# Minibinder variants against an Amphi-Trp domain-containing protein

The target was an Amphi-Trp domain-containing protein from Halobacteria.

Target sequence: MALSFPVSDRLAAAADEWADQRMMEEEEALEVKLEQALLEIEHLVSGATEVTFELEDGGELVRFAPSDDLEAFLASQAGSADLAPERLLALHVDLFASVFLEGDDERPPNAPPSG

Starting binder sequence: SRKELYEEVLIILIIQYKDNPEVMKSVKILEKMVDIVMKEELSEEDNKELNKLILEAWERAENFPPLAKRYVRGMARLAKRQQREKKERAAQ

Backbone model:
């Protein structure tokens, strides 16, 4: 079953900035950032290599059908955290899109520690 | 703010992994890391301790569940980037 969550102000601002840098439409930029974040989360949880989602309400609402693995992961943690699975997914997406997927050429720390 | 981002990552790790003692040990390391990197100015001793904490967090994450590893190592990279930025501002 699909989950729905709003596009946060932080995500929208990050997408707008990226759109300006790339000379692309704002909604297109938002779709790219969402795809990158959702794919990273799905890959880390389920091993997925692709994702699909829809933007609704003029780009303000994301509708996404998680894999069975991601759904189970979110449900398990939702009970522990007393949060809805949609809230947890939105937080993961916001953190990845805003923090961990910044820039095209973010390289690891100079000589990453043994990693 | 940058501090808010660090705090959000720490909250996520606690919520998702509170029953994993190895991840929770890394949460404590990350908290020390954040305390240092958020100082207005970093002394030479602060930079040495920060480098040590970043390395420890990175290495401890090797065998974590994949999402925990991604958050911990991502946070270590973010702290290293912030350290670099502070050095650049100090040098003008």
């Amino acid at each position: 079953m699909a989950l729905s969550f709003p596009v946060s102000d932080r995500l929208a601002a990050a997408a707008d900035e990226w759109a300006d840098q790339r000379m692309m439409e704002e909604e297109e930029a938002l779709e790219v950032k969402l795809e990158q974040a959702l794919l990273e989360i799905e890959h880390l949880v389920s091993g997925a290599t692709e994702v699909t989602f829809e933007l609704e309400d003029g780009g303000e609402l994301v509708r996404f059908a998680p894999s069975d693995d991601l759904e189970a992961f979110l449900a398990s943690q939702a009970g522990s955290a007393d949060l809805a699975p949609e809230r947890l997914l939105a937080l993961h997406v916001d953190l990845f899109a805003s923090v961990f997927l910044e820039g095209d050429d973010e390289r690891p720390p100079n000589a990453p520690p043994s990693g | 703010s940058r501090k808010e981002l660090y705090e959000e990552v720490l909250i996520i790790l606690i919520i998702q992994y509170k029953d994993n003692p190895e991840v929770m040990k890394s949460v404590k390391i990350l908290e020390k890391m954040v305390d240092i990197v958020m100082k207005e100015e970093l002394s030479e001793e602060d930079n040495k301790e920060l480098n040590k904490l970043i390395l420890e967090a990175w290495e401890r994450a090797e065998n974590f569940p994949p999402l925990a590893k991604r958050y911990v190592r991502g946070m270590a990279r973010l702290a290293k980037r912030q350290q670099r930025e502070k050095k650049e501002r100090a040098a003008q």

All structures were predicted and all outcomes computed by comparing the modelled interfaces; nothing was measured.

## Round 1: E8→Y

The edit E8→Y replaced a glutamate in binder helix 1 that formed a salt bridge with target R10 and lay near the like-charged target D94. The variant ranked lower than the starting design, which remained the incumbent. It could not be placed reliably on the target, but losing the charge pairing with R10 was a plausible cause.

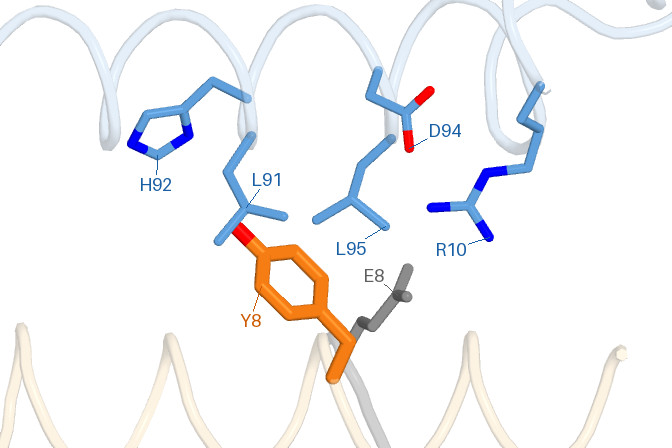
E8→Y laid onto the earlier design's pose near target R10, D94 and L95, with the old side chain gray, the new one orange and target residues blue. These views use one predicted model apiece and draw its polar contacts as dashes; the text goes by what most predictions agree on, which may be fewer bonds.

## Round 2: R77→Q

In binder helix 4, R77→Q shortened and neutralized a side chain that rested against target P108. Predicted binding was essentially unchanged, and the incumbent stayed. The glutamine only grazed target E106, P108 and A111. Binder I15 gained contact with target S80, while binder Q16 lost its hydrogen bond to target H92. The arginine apparently contributed little.

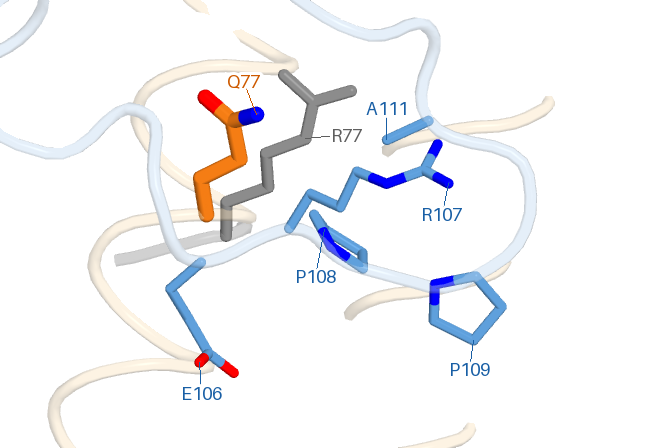
R77→Q beside target E106, P108 and A111.

## Round 3: W58→Y and P66→I

Two edits came together: W58→Y in helix 3, where tryptophan touched target P112, and P66→I in helix 4, where proline touched target L44. Computed binding went down sharply, and neither was kept. The model gave no dependable arrangement of the complex, and the loss could not be assigned to either edit alone.

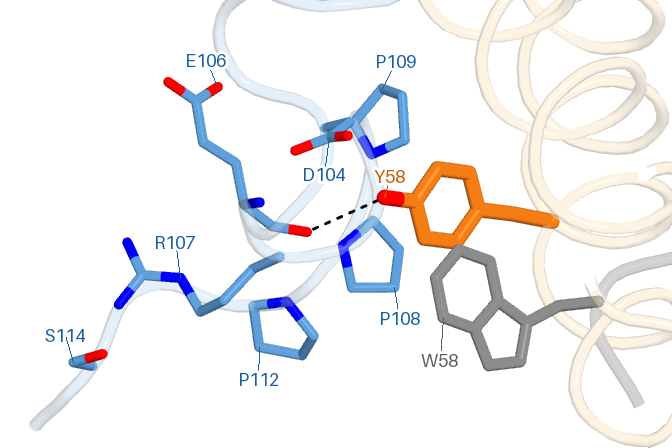
W58→Y near target R107, P108, P109 and P112.

## Round 4: E59→Y

Binder E59, in helix 3, had no consistent contact with the target. With E59→Y, the design ranked lower than the incumbent. The tyrosine reached target P108, and hydrogen bonds appeared from binder N51 to target N110 and from binder R77 to the backbone of target D105. However, binder V9 lost contact with target F100, and binder Q16 its hydrogen bond to target H92. Gains along the target's loop may not have offset losses on its helical surface.

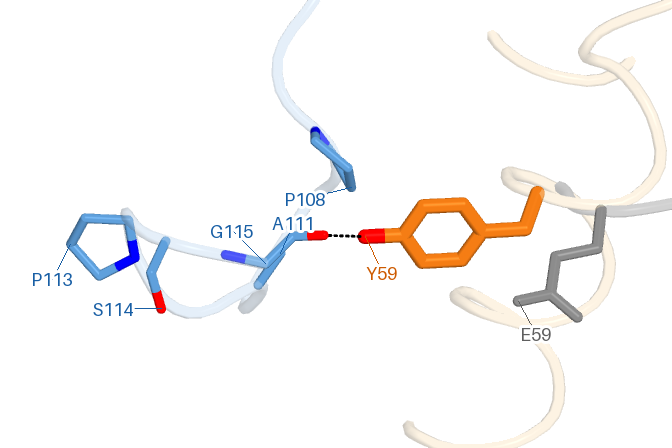
E59→Y with target P108, A111 and P113.

## Round 5: E59→P

The same glutamate, without a steady target partner, was next changed by E59→P. Predicted binding was greatly reduced, and the edit was dropped. No reliable pose emerged. Proline lacks the backbone NH needed for helical hydrogen bonding, so it probably disturbed helix 3.

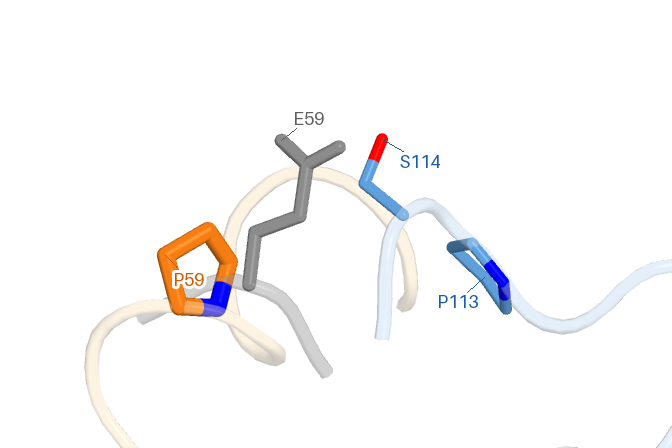
E59→P laid onto the earlier design's pose near target P113 and S114.

## Round 6: Y71→A

Y71→A cut back a helix 4 tyrosine that hydrogen-bonded to target H92 and lay against target H92, L95, F96 and F100. Computed binding went down, leaving the incumbent in place. The variant's position on the target was uncertain, but a methyl group presumably could not fill the largely hydrophobic site that the ring had occupied.

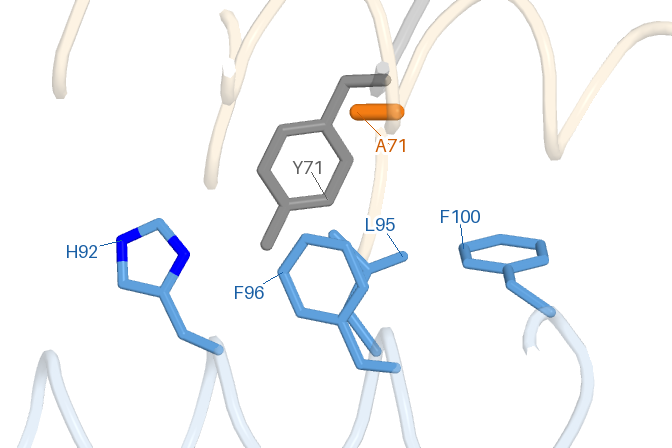
Y71→A among target H92, L95, F96 and F100.

## Round 7: I54→L

In helix 3, I54→L exchanged an isoleucine with no lasting target contact for its isomer. The variant ranked about level with the incumbent and was not adopted. The leucine met target P109, while binder Q16 lost its hydrogen bond to target H92. These changes may have been minor or may have cancelled.

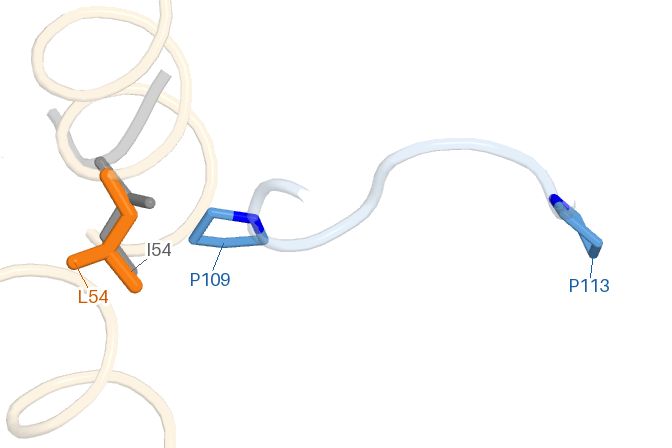
I54→L near target P109 and P113.

## Round 8: R70→P

R70→P removed a helix 4 arginine that formed a salt bridge with target E40, touched target L44, F96 and F100, and hydrogen-bonded to the F100 backbone. Predicted binding was about the same, so the incumbent stood. Proline retained only the packing against F96 and F100. Binder P66 also left target L44, and binder Q16 lost its hydrogen bond to target H92. The contacts did not explain why these losses were tolerated.

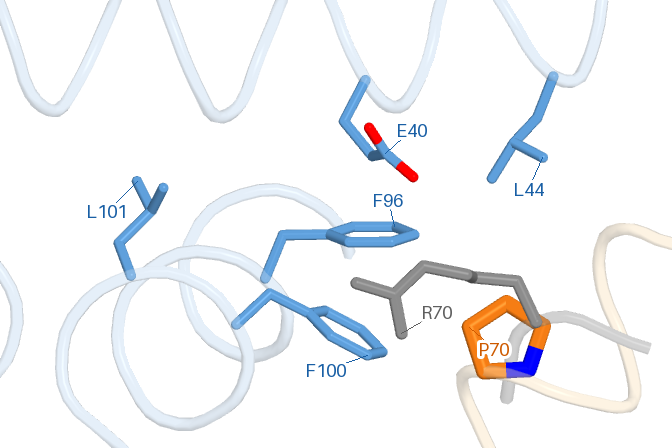
R70→P with target E40, L44, F96 and F100.

## Round 9: L5→I

The helix 1 edit L5→I moved the branch point of a side chain that touched target R10 and V99. Predicted binding was improved, and this variant became the incumbent. Isoleucine kept the V99 contact but not the one with R10, and binder R77 gained a hydrogen bond to the backbone of target D105. The β-branched shape may have fitted better beside V99, although the contacts gave no clear reason.

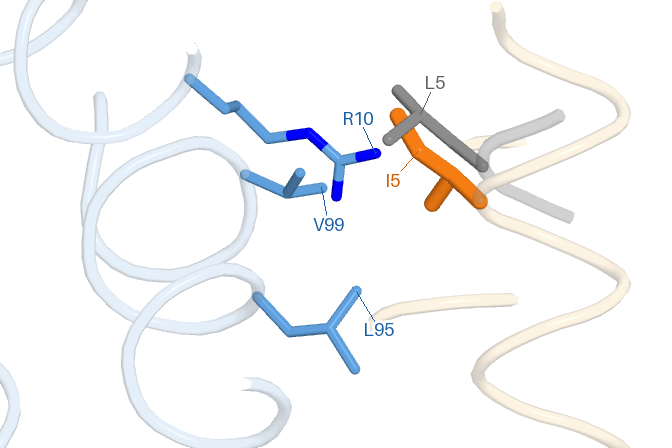
L5→I beside target R10, L95 and V99.

## Round 10: Y71→N

On the design carrying I5, Y71→N put a small amide in place of the ring that engaged target H92, L95, F96 and F100. The variant ranked lower and was set aside. Asparagine scarcely reached those residues. Some packing appeared elsewhere, but binder R70 and R77 lost their hydrogen bonds to the target backbone. A short polar side chain seemed a poor match for this site.

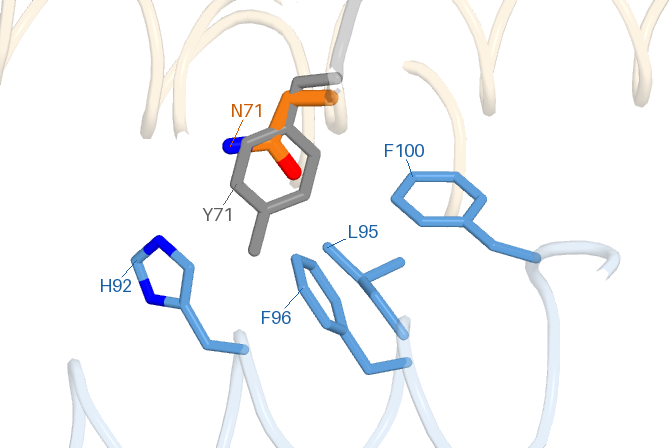
Y71→N facing target H92, L95, F96 and F100.

## Round 11: I11→F

I11→F enlarged a helix 1 residue that had made no consistent target contact. Computed binding went up substantially, and the edit joined I5 in a new incumbent. The phenylalanine settled against target L83 and L91. Binder I15 gained a backbone hydrogen bond to target S80 and binder R77 reached target P109, while binder W58 lost contact with target R107. The ring probably covered hydrophobic surface beyond the reach of isoleucine.

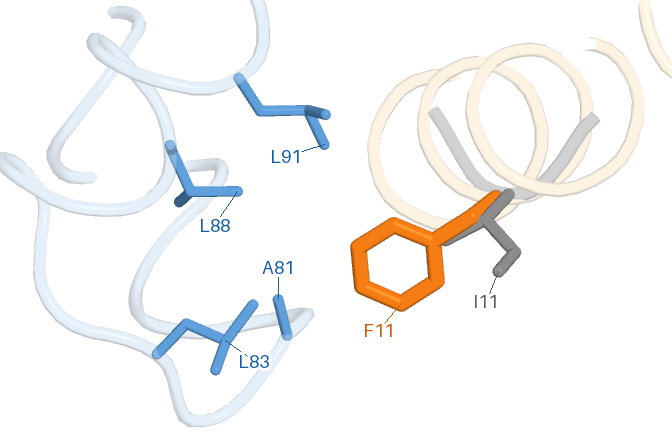
I11→F with target A81, L83, L88 and L91.

## Round 12: V34→A

V34→A trimmed a helix 2 valine that lay away from the target. Predicted binding was effectively unchanged, and the incumbent kept its valine. Alanine likewise had no target partner, which likely explained the result. Among the shifts elsewhere, binder Q16 traded packing for a hydrogen bond with target Q77, and binder I15 lost its backbone bond to target S80.

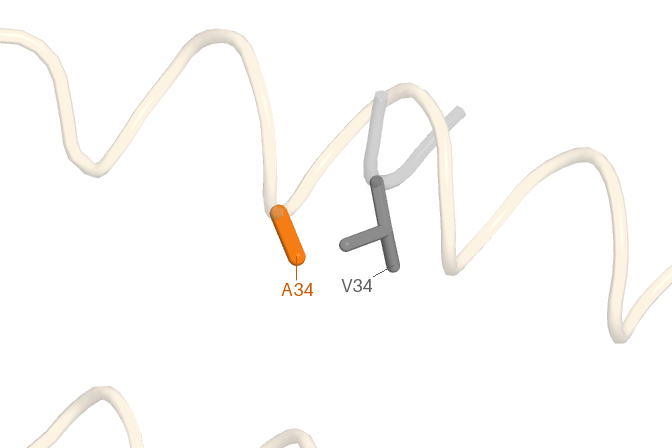
V34→A, with no target residue close enough to be drawn.

## Round 13: E8→L

E8→L replaced the helix 1 glutamate, which in this incumbent paired with target R10, touched target L91 and L95, and still lay near target D94. The variant ranked far lower and was discarded. Leucine preserved the L91 and L95 contacts but could not form the salt bridge. Binder I12 also lost target L91, and hydrogen bonds from binder I15 and R70 disappeared. Together with E8→Y, this suggested that pairing with R10 outweighed any repulsion from D94.

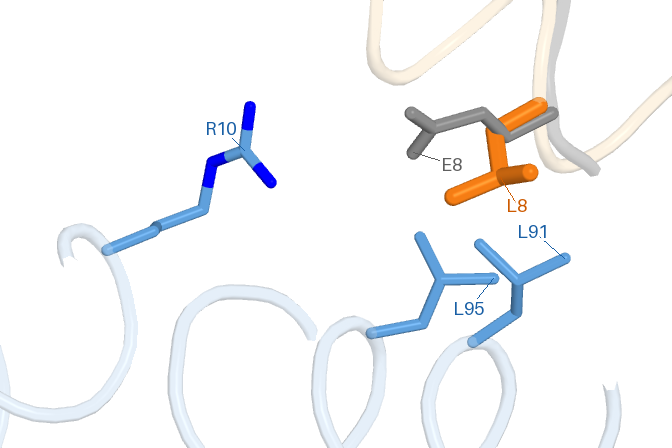
E8→L beside target R10, L91 and L95.

## Round 14: Y71→L

With Y71→L, an aliphatic side chain replaced the tyrosine lying among target H92, L95, F96 and F100. Computed binding went down steeply, and the incumbent was retained. The complex could not be modelled with confidence. Hydrophobicity alone appeared insufficient, perhaps because leucine lacks both the flat ring and the hydroxyl.

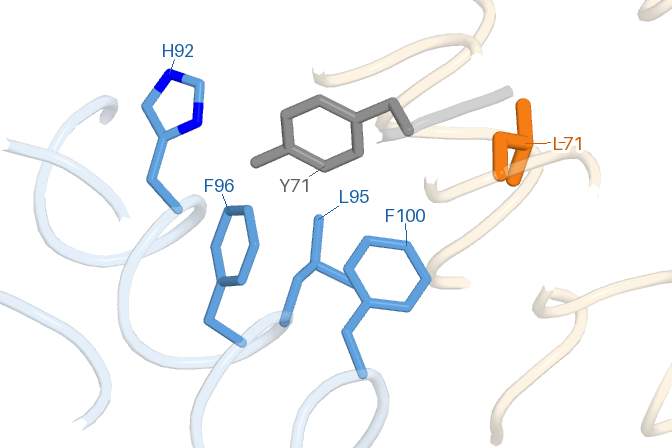
Y71→L laid onto the earlier design's pose among target H92, L95, F96 and F100.

## Round 15: R70→H

R70→H changed the helix 4 arginine that paired with target E40 and contacted target L44, F96 and F100. The ranking hardly moved, and the edit was not carried forward. Histidine kept the L44 and F96 contacts and the hydrogen bond to the F100 backbone, but lost the salt bridge. Other changes included a new contact between binder I5 and target F100. As with proline, the pairing with E40 seemed dispensable.

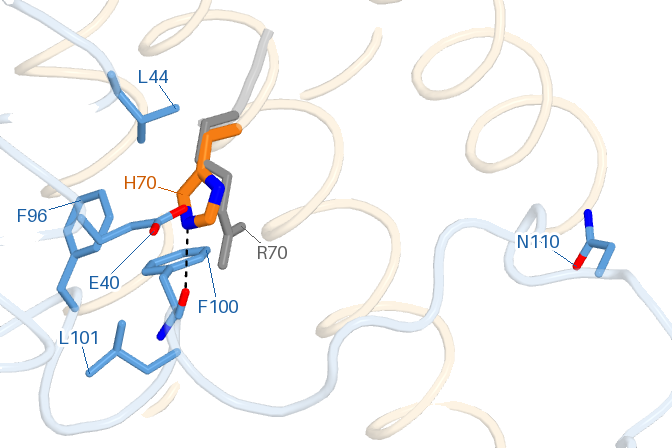
R70→H near target E40, L44, F96 and F100.

## Round 16: Y71→F

Y71→F removed only the hydroxyl through which the binder's tyrosine hydrogen-bonded to target H92. Predicted binding was reduced, so tyrosine stayed. The ring still lay against target H92, L95, F96 and F100. Binder I54 and R77 gained contacts with target P109 and D105, respectively, while binder L78 lost target V99. Because the ring's packing survived, the missing hydrogen bond was the likeliest cause.

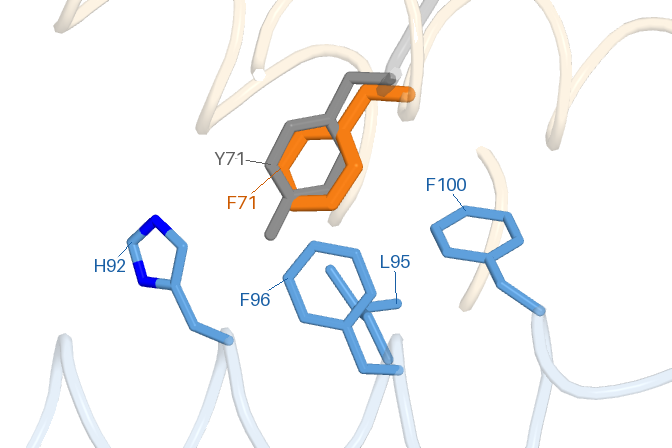
Y71→F with target H92, L95, F96 and F100.

## Round 17: I12→L and Q16→T

Both I12→L and Q16→T lay in helix 1, where the isoleucine touched target L91 and H92 and the glutamine touched target F73 and Q77. The variant ranked higher and became the incumbent. Binder L12 kept the same partners, while binder T16 stayed against F73 and hydrogen-bonded to Q77. Binder L67 gained target I41, whereas binder I15 lost target Q77 and binder R77 lost target P109. Helix 1 may have seated more favorably, but neither edit was tested alone.

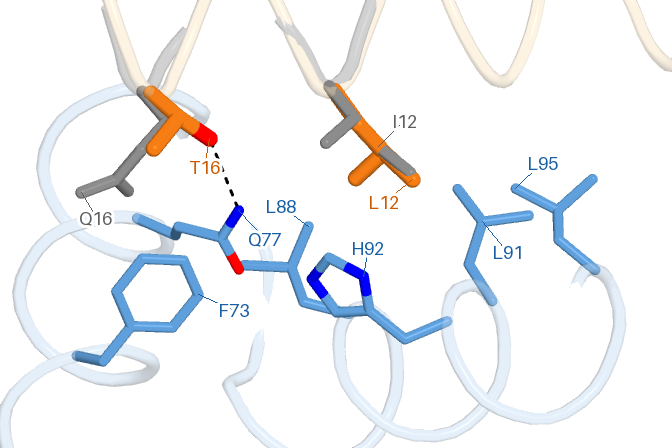
I12→L and Q16→T beside target F73, Q77, L91 and H92.

## Round 18: L12→R

L12→R introduced a positive charge where the helix 1 leucine rested against target L91 and H92. Predicted binding was strongly reduced, and the leucine was kept. The arginine touched target L91 and L95 but came close to the like-charged target R10. Binder E8 lost its contacts with L91 and L95, and binder F11 lost target L83. Charge repulsion and disturbed neighboring packing probably both contributed.

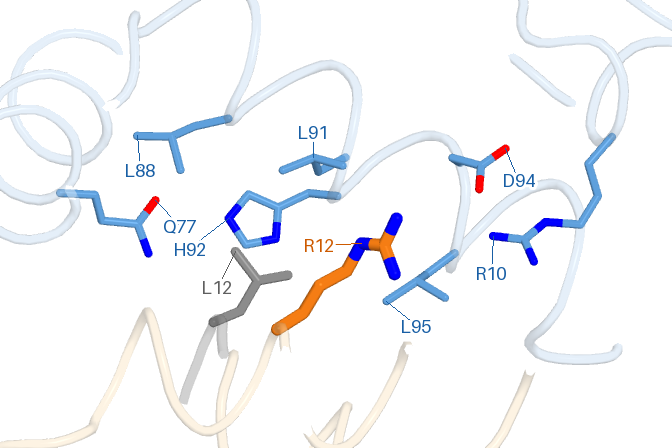
L12→R near target R10, L91, H92 and L95.

## The best design and what the predictions favored

The best design carried L5→I, I11→F, I12→L and Q16→T. It ranked far higher than the starting design, and its interface was predicted with confidence.

Final binder sequence: SRKEIYEEVLFLLIITYKDNPEVMKSVKILEKMVDIVMKEELSEEDNKELNKLILEAWERAENFPPLAKRYVRGMARLAKRQQREKKERAAQ

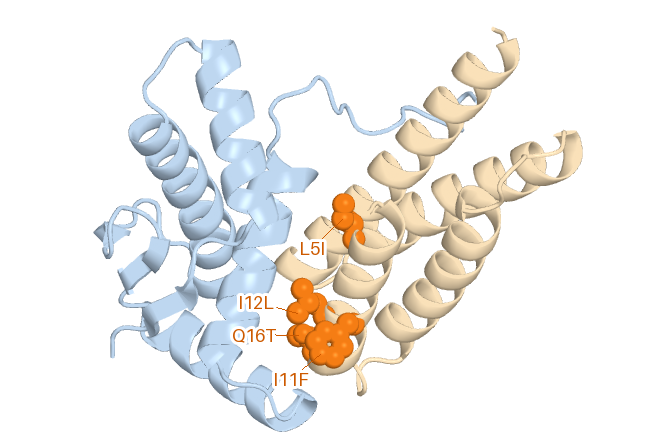
The whole final complex, with the target pale blue, the binder pale orange and side chains that differ from the start as orange spheres.

The predictions favored a binder whose helices 1 and 4 covered the target's largely hydrophobic surface around L91, H92, L95, F96, V99 and F100. Binder position 71 called for an aromatic ring with a hydroxyl for target H92, as tyrosine outranked alanine, asparagine, leucine and phenylalanine. Helix 1 did best with isoleucine at position 5 against target V99, an acidic side chain at 8 opposite target R10, and phenylalanine at 11 reaching target L83. Leucine at 12 and threonine at 16 were favored as a pair.

Binder L67 and R70 extended the interface toward target L44, although L67 was never varied and position 70 tolerated histidine or proline. Single edits at binder positions 54, 59 and 77, near the target's proline-rich loop, brought no predicted gain. The predictions argued against uncharged replacements for binder E8, any tested replacement for Y71, arginine at 12, proline or tyrosine at 59, and the combination of W58→Y with P66→I.